A leucine stands in the N-terminal loop of the target, a bacterial GAF domain-containing protein, just after a histidine and an arginine. Together with the helical surface beside it, this loop forms the site considered here.

The target sequence is: MSAPIHRLSVDELVPMVRSVLQTETDMIANMANIAALLFETLPQINWAGFYLWKEADRQLVLGPFQGRLACTRIPLGRGVCGTVAQNRETLVVPDVHAFPGHIACDAASESEIVLPVVARGALVGVLDIDSPVKDRFSDADRTRLKEVVSLLVATLEG

The starting minibinder, 70 residues in four helices, is: DEVFELLEKVYVKYMGTPPGREDLRQAAREAKKALGLKNDEEVKELAKDPVFQRFFVVFARGFARRRRRR

Folding the sequences together gives this model.
Amino acid sequence: MSAPIHRLSVDELVPMVRSVLQTETDMIANMANIAALLFETLPQINWAGFYLWKEADRQLVLGPFQGRLACTRIPLGRGVCGTVAQNRETLVVPDVHAFPGHIACDAASESEIVLPVVARGALVGVLDIDSPVKDRFSDADRTRLKEVVSLLVATLEG
Amino acid sequence: DEVFELLEKVYVKYMGTPPGREDLRQAAREAKKALGLKNDEEVKELAKDPVFQRFFVVFARGFARRRRRR
């Protein structure tokens, strides 16, 4: 038996991220805490984390995350994450099975949102969130997640 | 002060030792401001939430670390 575990709404996500990031400058530490906050506050998700851009390899490599075992490398232009890395535009995918070239790292995932992380004009990586429910990510979710990424980017540009 | 004692218990639960009292008091004020909490009842309810508990402990430690560098 447990008390309600998620009393905080998604409305508190941005203030919490801002607070945690104000006292830490290390990118990996901040990405790890962001992934944890996302995983603990967003209902109905099964994965939240970052892929890091490796220029020498021209691919994304798994960074800090919460969830089940994931693909470790994603080529530029492949899957939702690779497409976002290439185009540097947020993608909201209501049904991953309808996305051409989807890379199914976790069979439980049904929808996905991926946001680019760009600092000083250079790709740093992507923020990737999966849900086992189709059409999980609303316009409000997208707006809040863009703010989360903006807070992270501010720590990289400062 | 019932809220202060509650937040101290939360901190001790995770850290094993009490925080500096001034650090805890200031961290409580800043967390309430950041989250827009207006009254003690909202704080008491959030203090039961494990997500808030972990957030508060991380914030309080970071805040204390920042103060020591001044």

All structures and changes in binding described below are predictions of a computational model, and none is an experimental observation. Each mutant is built on and compared with the reference, the best design up to that point. Mutated positions always belong to the binder.

The first mutant, G to Y at position 62, is inferior by the score. It places a large aromatic ring on helix 4 where there was no side chain. Neither version settles reliably on the target, so contacts cannot explain the difference, and the starting design remains the reference.

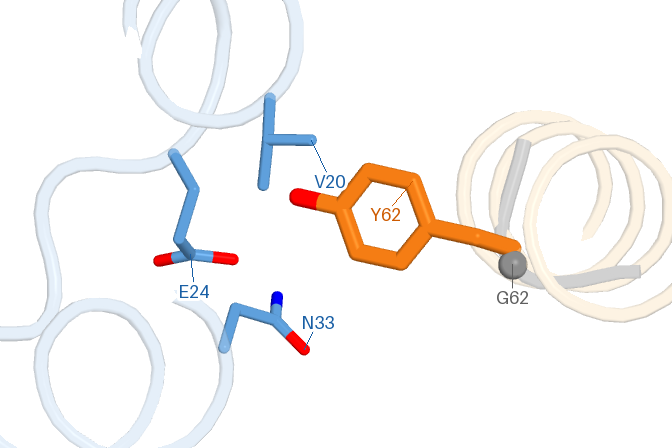
G to Y at position 62 near target V20, E24 and N33, with the old binder laid onto the new pose, the old residue in gray, the new one in orange and target residues in blue. Only one of the repeated predictions is pictured each time, with dashes for its possible hydrogen bonds; the text follows the consensus of the predictions, so the two can differ.

Changing R to N at position 54, V to F at position 58 and R to D at position 66 also gives an inferior score. These helix 4 mutations remove two positive charges, add a negative one and enlarge a hydrophobic side chain. The binder's placement stays uncertain, and no single mutation can be blamed.

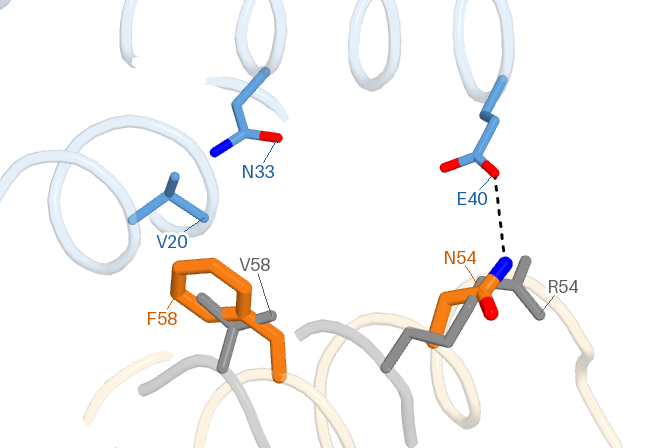
V to F at position 58 and R to N at position 54, with target V20, N33 and E40.

With V to L at position 51, the design is far superior by the score and becomes the reference. The binder now adopts a well-defined pose, in which L51 on helix 4 rests against target L8, M16 and E40. Leucine is one carbon longer than valine and better suited to a helix, and it probably reaches a hydrophobic patch that valine cannot fill.

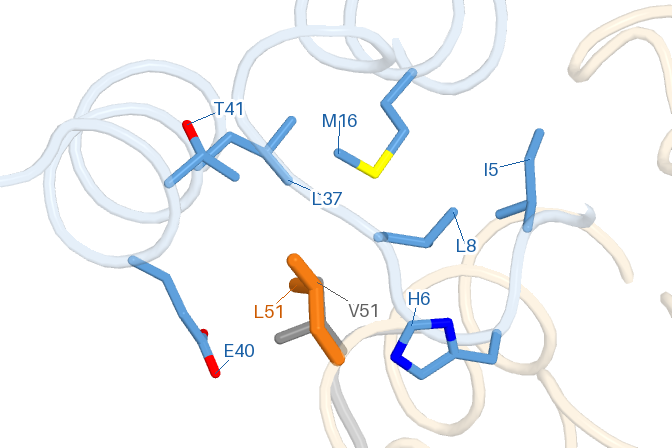
V to L at position 51, with target residues including L8, M16, L37 and E40.

The mutant carrying L to A at position 46 is inferior by the score and is set aside. From helix 3, L46 lies along the target loop at I5, H6, R7 and L8, whereas alanine only grazes H6. The loss of this broad nonpolar cover is the likely cost.

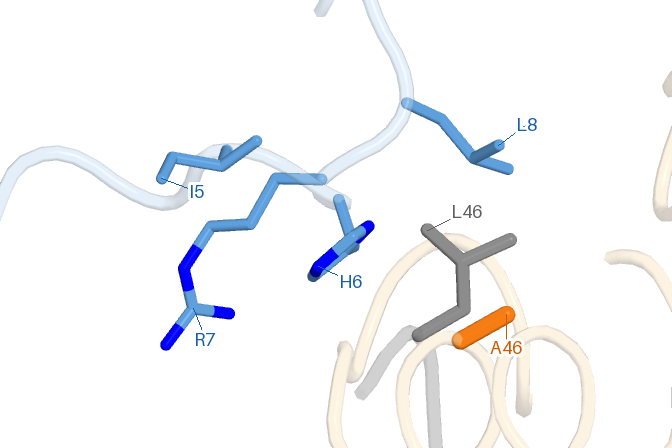
L to A at position 46, with target I5, H6, R7 and L8.

E to L at position 42 yields a far inferior score. In the reference, E42 on helix 3 leans on target P4 and hydrogen-bonds to the backbone of I5. With leucine, the model can no longer place the binder with confidence. A polar side chain may suit this exposed stretch of backbone better, although one lost bond need not account for so large an effect.

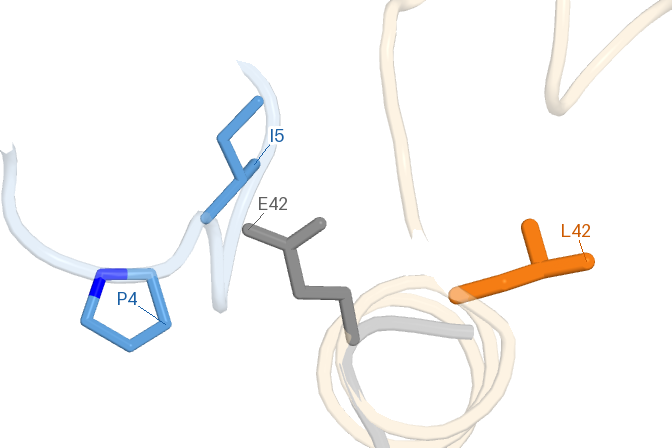
E to L at position 42, laid onto the earlier design's pose, with target P4 and I5.

A double mutant, E to N at position 45 and F to L at position 55, is inferior by the score. Position 45 touches target H6 either way. F55 on helix 4 spans target M16, S19 and V20, but leucine retains only M16. Binder L35 and V58 also lose target E12 and V20, respectively, while binder F59 and F63 pick up Q22 and T23. The smaller side chain at 55 is the more plausible cause, though the two mutations are not separated.

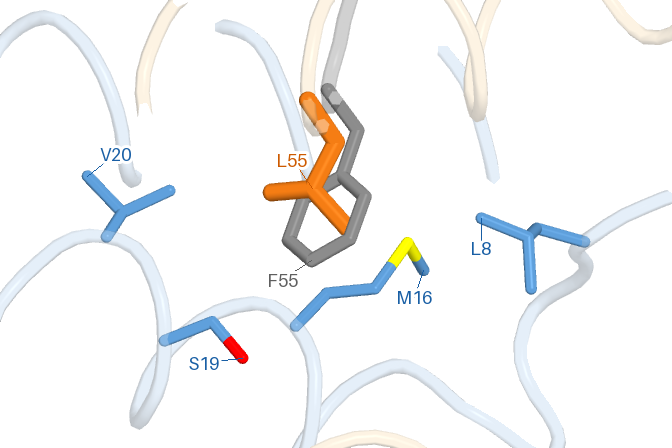
F to L at position 55, with target L8, M16, S19 and V20.

The combination of F to M at position 4, Q to A at position 26 and R to L at position 66 is superior by the score, and all three are carried forward. Positions 4 and 26, on helices 1 and 2, make no lasting contact with the target before or after. At 66, leucine keeps arginine's contact with target T23 but gives up a hydrogen bond to the backbone of Q22. These contacts do not explain the gain, which could arise within the binder's own fold.

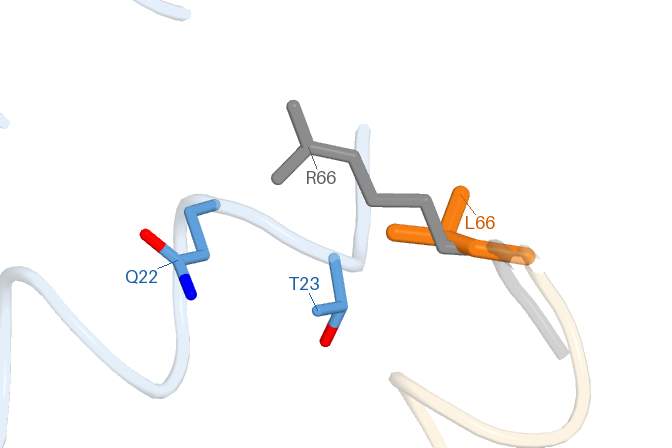
R to L at position 66, with target Q22 and T23.

Changing L back to V at position 51 makes the design inferior by the score, so leucine stays. Valine still meets target L8 and E40 but falls short of M16. The hold on the target loop also loosens, as binder E42 loses P4 and its bond to I5, and binder L46 loses I5. This supports the inference that leucine's extra reach helps seat the binder.

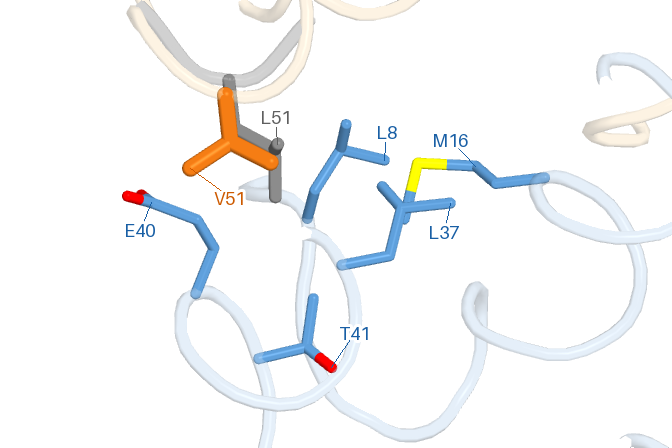
L to V at position 51, with target L8, M16, L37, E40 and T41.

The mutant with L to E at position 35, F to W at position 59 and F to Y at position 63 is far inferior by the score, and its pose is unresolved. In the reference, L35 on helix 2 contacts target E12, F59 lies against S19, and F63 brushes Q22 and T23. A glutamate beside E12 could be repelled and a tryptophan could crowd S19, but this mutant cannot distinguish among the possible causes.

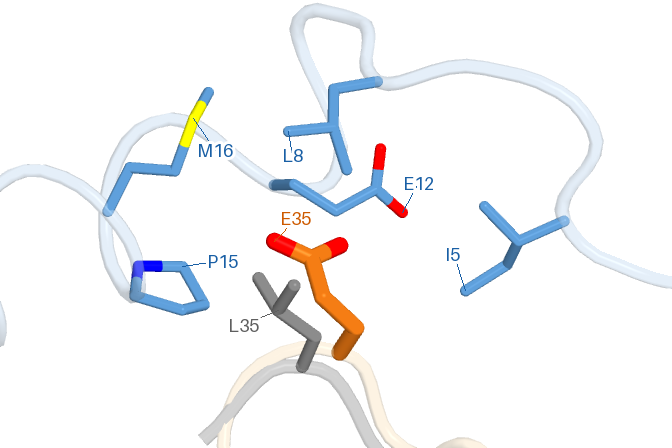
L to E at position 35, laid onto the earlier design's pose, with target residues including L8, E12 and M16.

For D to I at position 49, the score is inferior. D49, in the loop between helices 3 and 4, sits against target R7 and hydrogen-bonds to the backbone of L8. Isoleucine preserves the contact with R7, but its side chain cannot accept a hydrogen bond. It also lacks a charge to complement the arginine, and either loss may contribute.

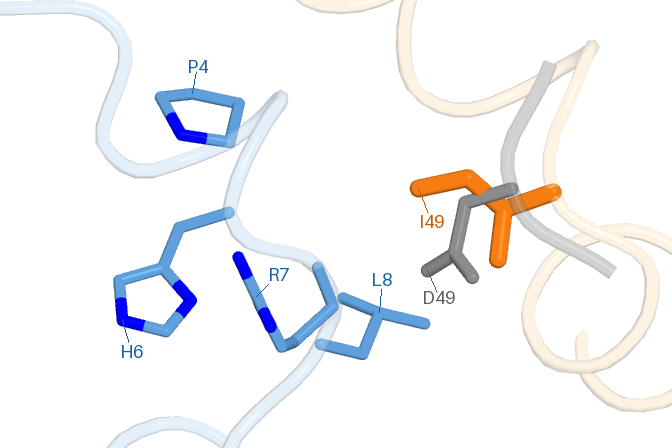
D to I at position 49, with target P4, H6, R7 and L8.

Pairing D to N at position 49 with L to V at position 51 produces a design that is far inferior by the score. N49 touches target L8 but has neither the backbone bond nor the contact with R7, and V51 again misses M16. Binder E42 loses target P4 and I5, and binder L46 loses R7. The drop exceeds that for valine alone, suggesting that even a close, uncharged relative substitutes poorly for aspartate.

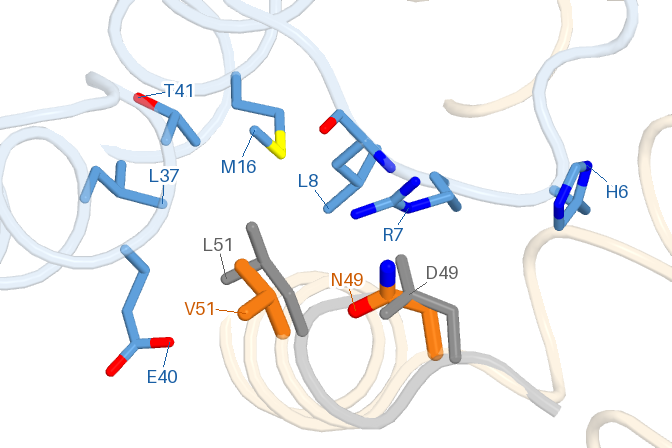
D to N at position 49 and L to V at position 51, with target residues including R7, L8, M16 and E40.

F to N at position 55 is far inferior by the score. A small polar amide replaces the ring that covers target M16, S19 and V20, and the binder no longer has a reliable placement. Asparagine is presumably a poor partner for this largely hydrophobic helical face.

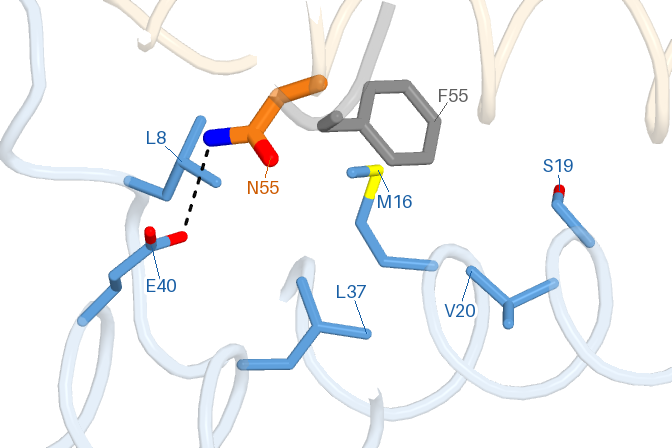
F to N at position 55, with target residues including M16, S19 and V20.

The score for F to A at position 55 is likewise far inferior, again without a settled pose. Alanine is nonpolar and favors helices, so added polarity cannot be the whole problem at this position. Taken with the reduced coverage by leucine, the results suggest that target M16, S19 and V20 call for hydrophobic bulk.

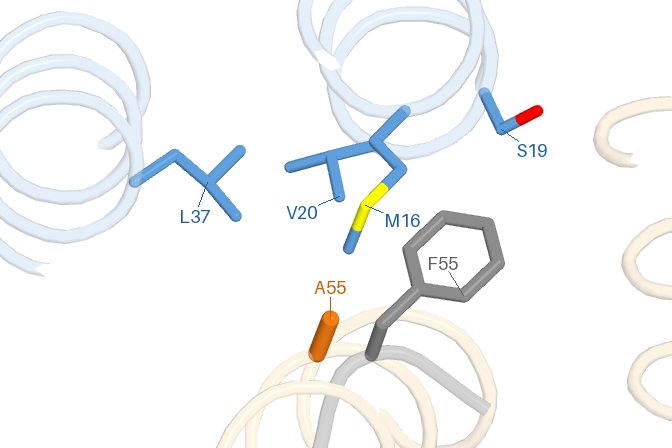
F to A at position 55, with target M16, S19, V20 and L37.

A to W at position 34 leaves the design far inferior by the score. A34 on helix 2 makes only glancing contact with target P15 and S19, and the tryptophan mutant cannot be positioned with confidence. The gap between the two helices is probably too narrow for an indole ring.

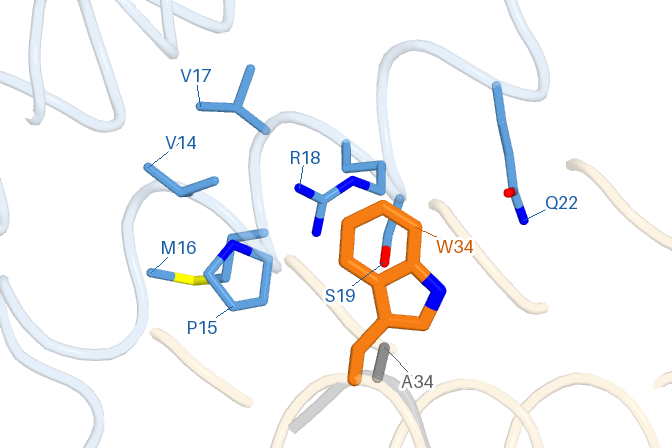
A to W at position 34, laid onto the earlier design's pose, with target residues including P15, M16, R18 and S19.

The mutant with E to S at position 45 is about level by the score, and the reference is retained. Serine on helix 3 touches target H6 as glutamate does, so neither length nor charge appears essential here. Binder E42 loses its hydrogen bond to target I5 at no evident cost, which argues against that bond alone explaining the result at position 42.

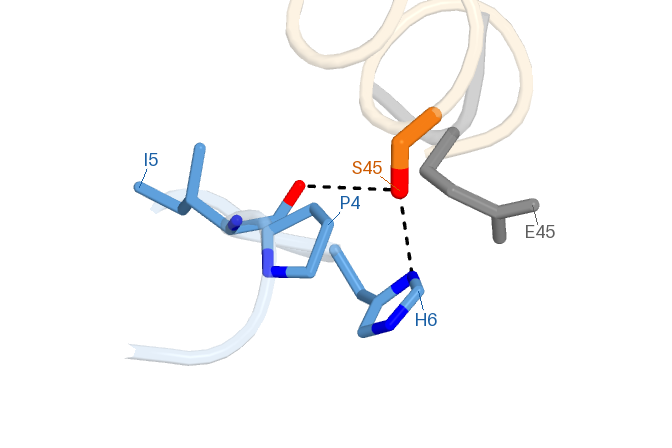
E to S at position 45, with target P4, I5 and H6.

On its own, F to Y at position 63 is superior by the score and enters the reference. Phenylalanine on helix 4 only skims target Q22 and T23, whereas tyrosine settles against T23. Its hydroxyl may suit this polar edge of the site, although no new hydrogen bond appears. The earlier triple mutant containing Y63 therefore probably owes its poor result to position 35, position 59 or both.

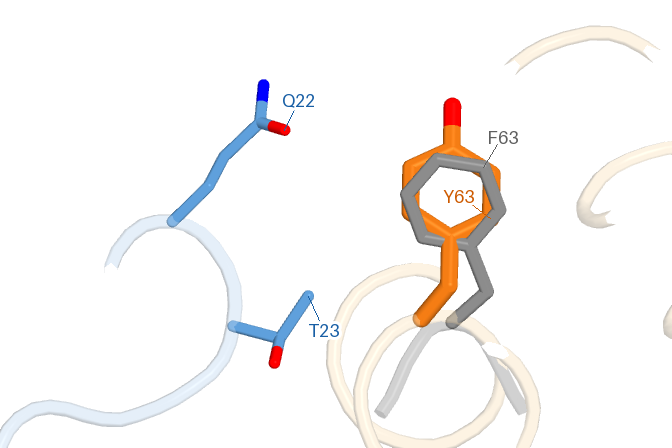
F to Y at position 63, with target Q22 and T23.

K to R at position 33 together with F to L at position 59 gives a superior score, and both are kept. On helix 2, K33 has no persistent target contact, while R33 lightly touches target S19 and Q22. L59 keeps phenylalanine's contact with S19 but releases T23. Binder E30 now rests on target S19 and hydrogen-bonds to it, binder L66 regains T23, and binder E42 loses its bond to I5. A smaller residue at 59 may let helix 2 approach more closely, but neither mutation can be credited alone.

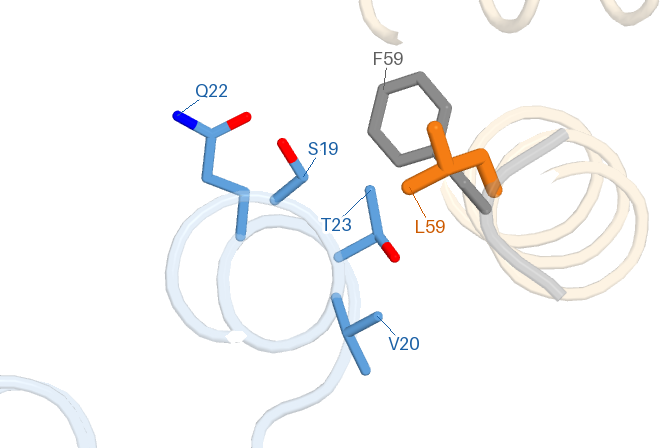
F to L at position 59, with target S19, V20, Q22 and T23.

This last mutant is the best design overall, far superior to the start by the score and with a confidently predicted interface. Its sequence is: DEVMELLEKVYVKYMGTPPGREDLRAAAREAKRALGLKNDEEVKELAKDPLFQRFFVVLARGYARLRRRR

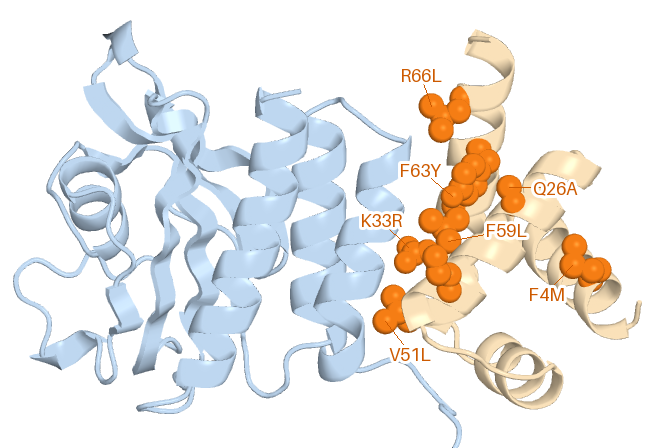
The final complex, with the target in pale blue, the binder in pale orange and side chains that differ from the start as orange spheres.

The predictions favor a binder that surrounds target L8 with hydrophobic side chains, here L35, L46, L51 and F52, and covers target M16, S19 and V20 with a large ring at position 55, supported by V58 and L59. Leucine is preferred to valine at 51 and to alanine at 46. Along the target loop, they favor aspartate at 49, which meets R7 and the backbone of L8, and glutamate over leucine at 42, while position 45 tolerates serine.

At the margins, binder Y63 and L66 cover target T23. The final model also has binder E30 hydrogen-bonded to target S19, and binder R54 and R65 in salt bridges with target E40 and E24, respectively, though none of these three is tested alone. Predicted binding suffers from small or polar residues at 55, from a bulky residue at 34 and from removing the carboxylate at 49 or 42.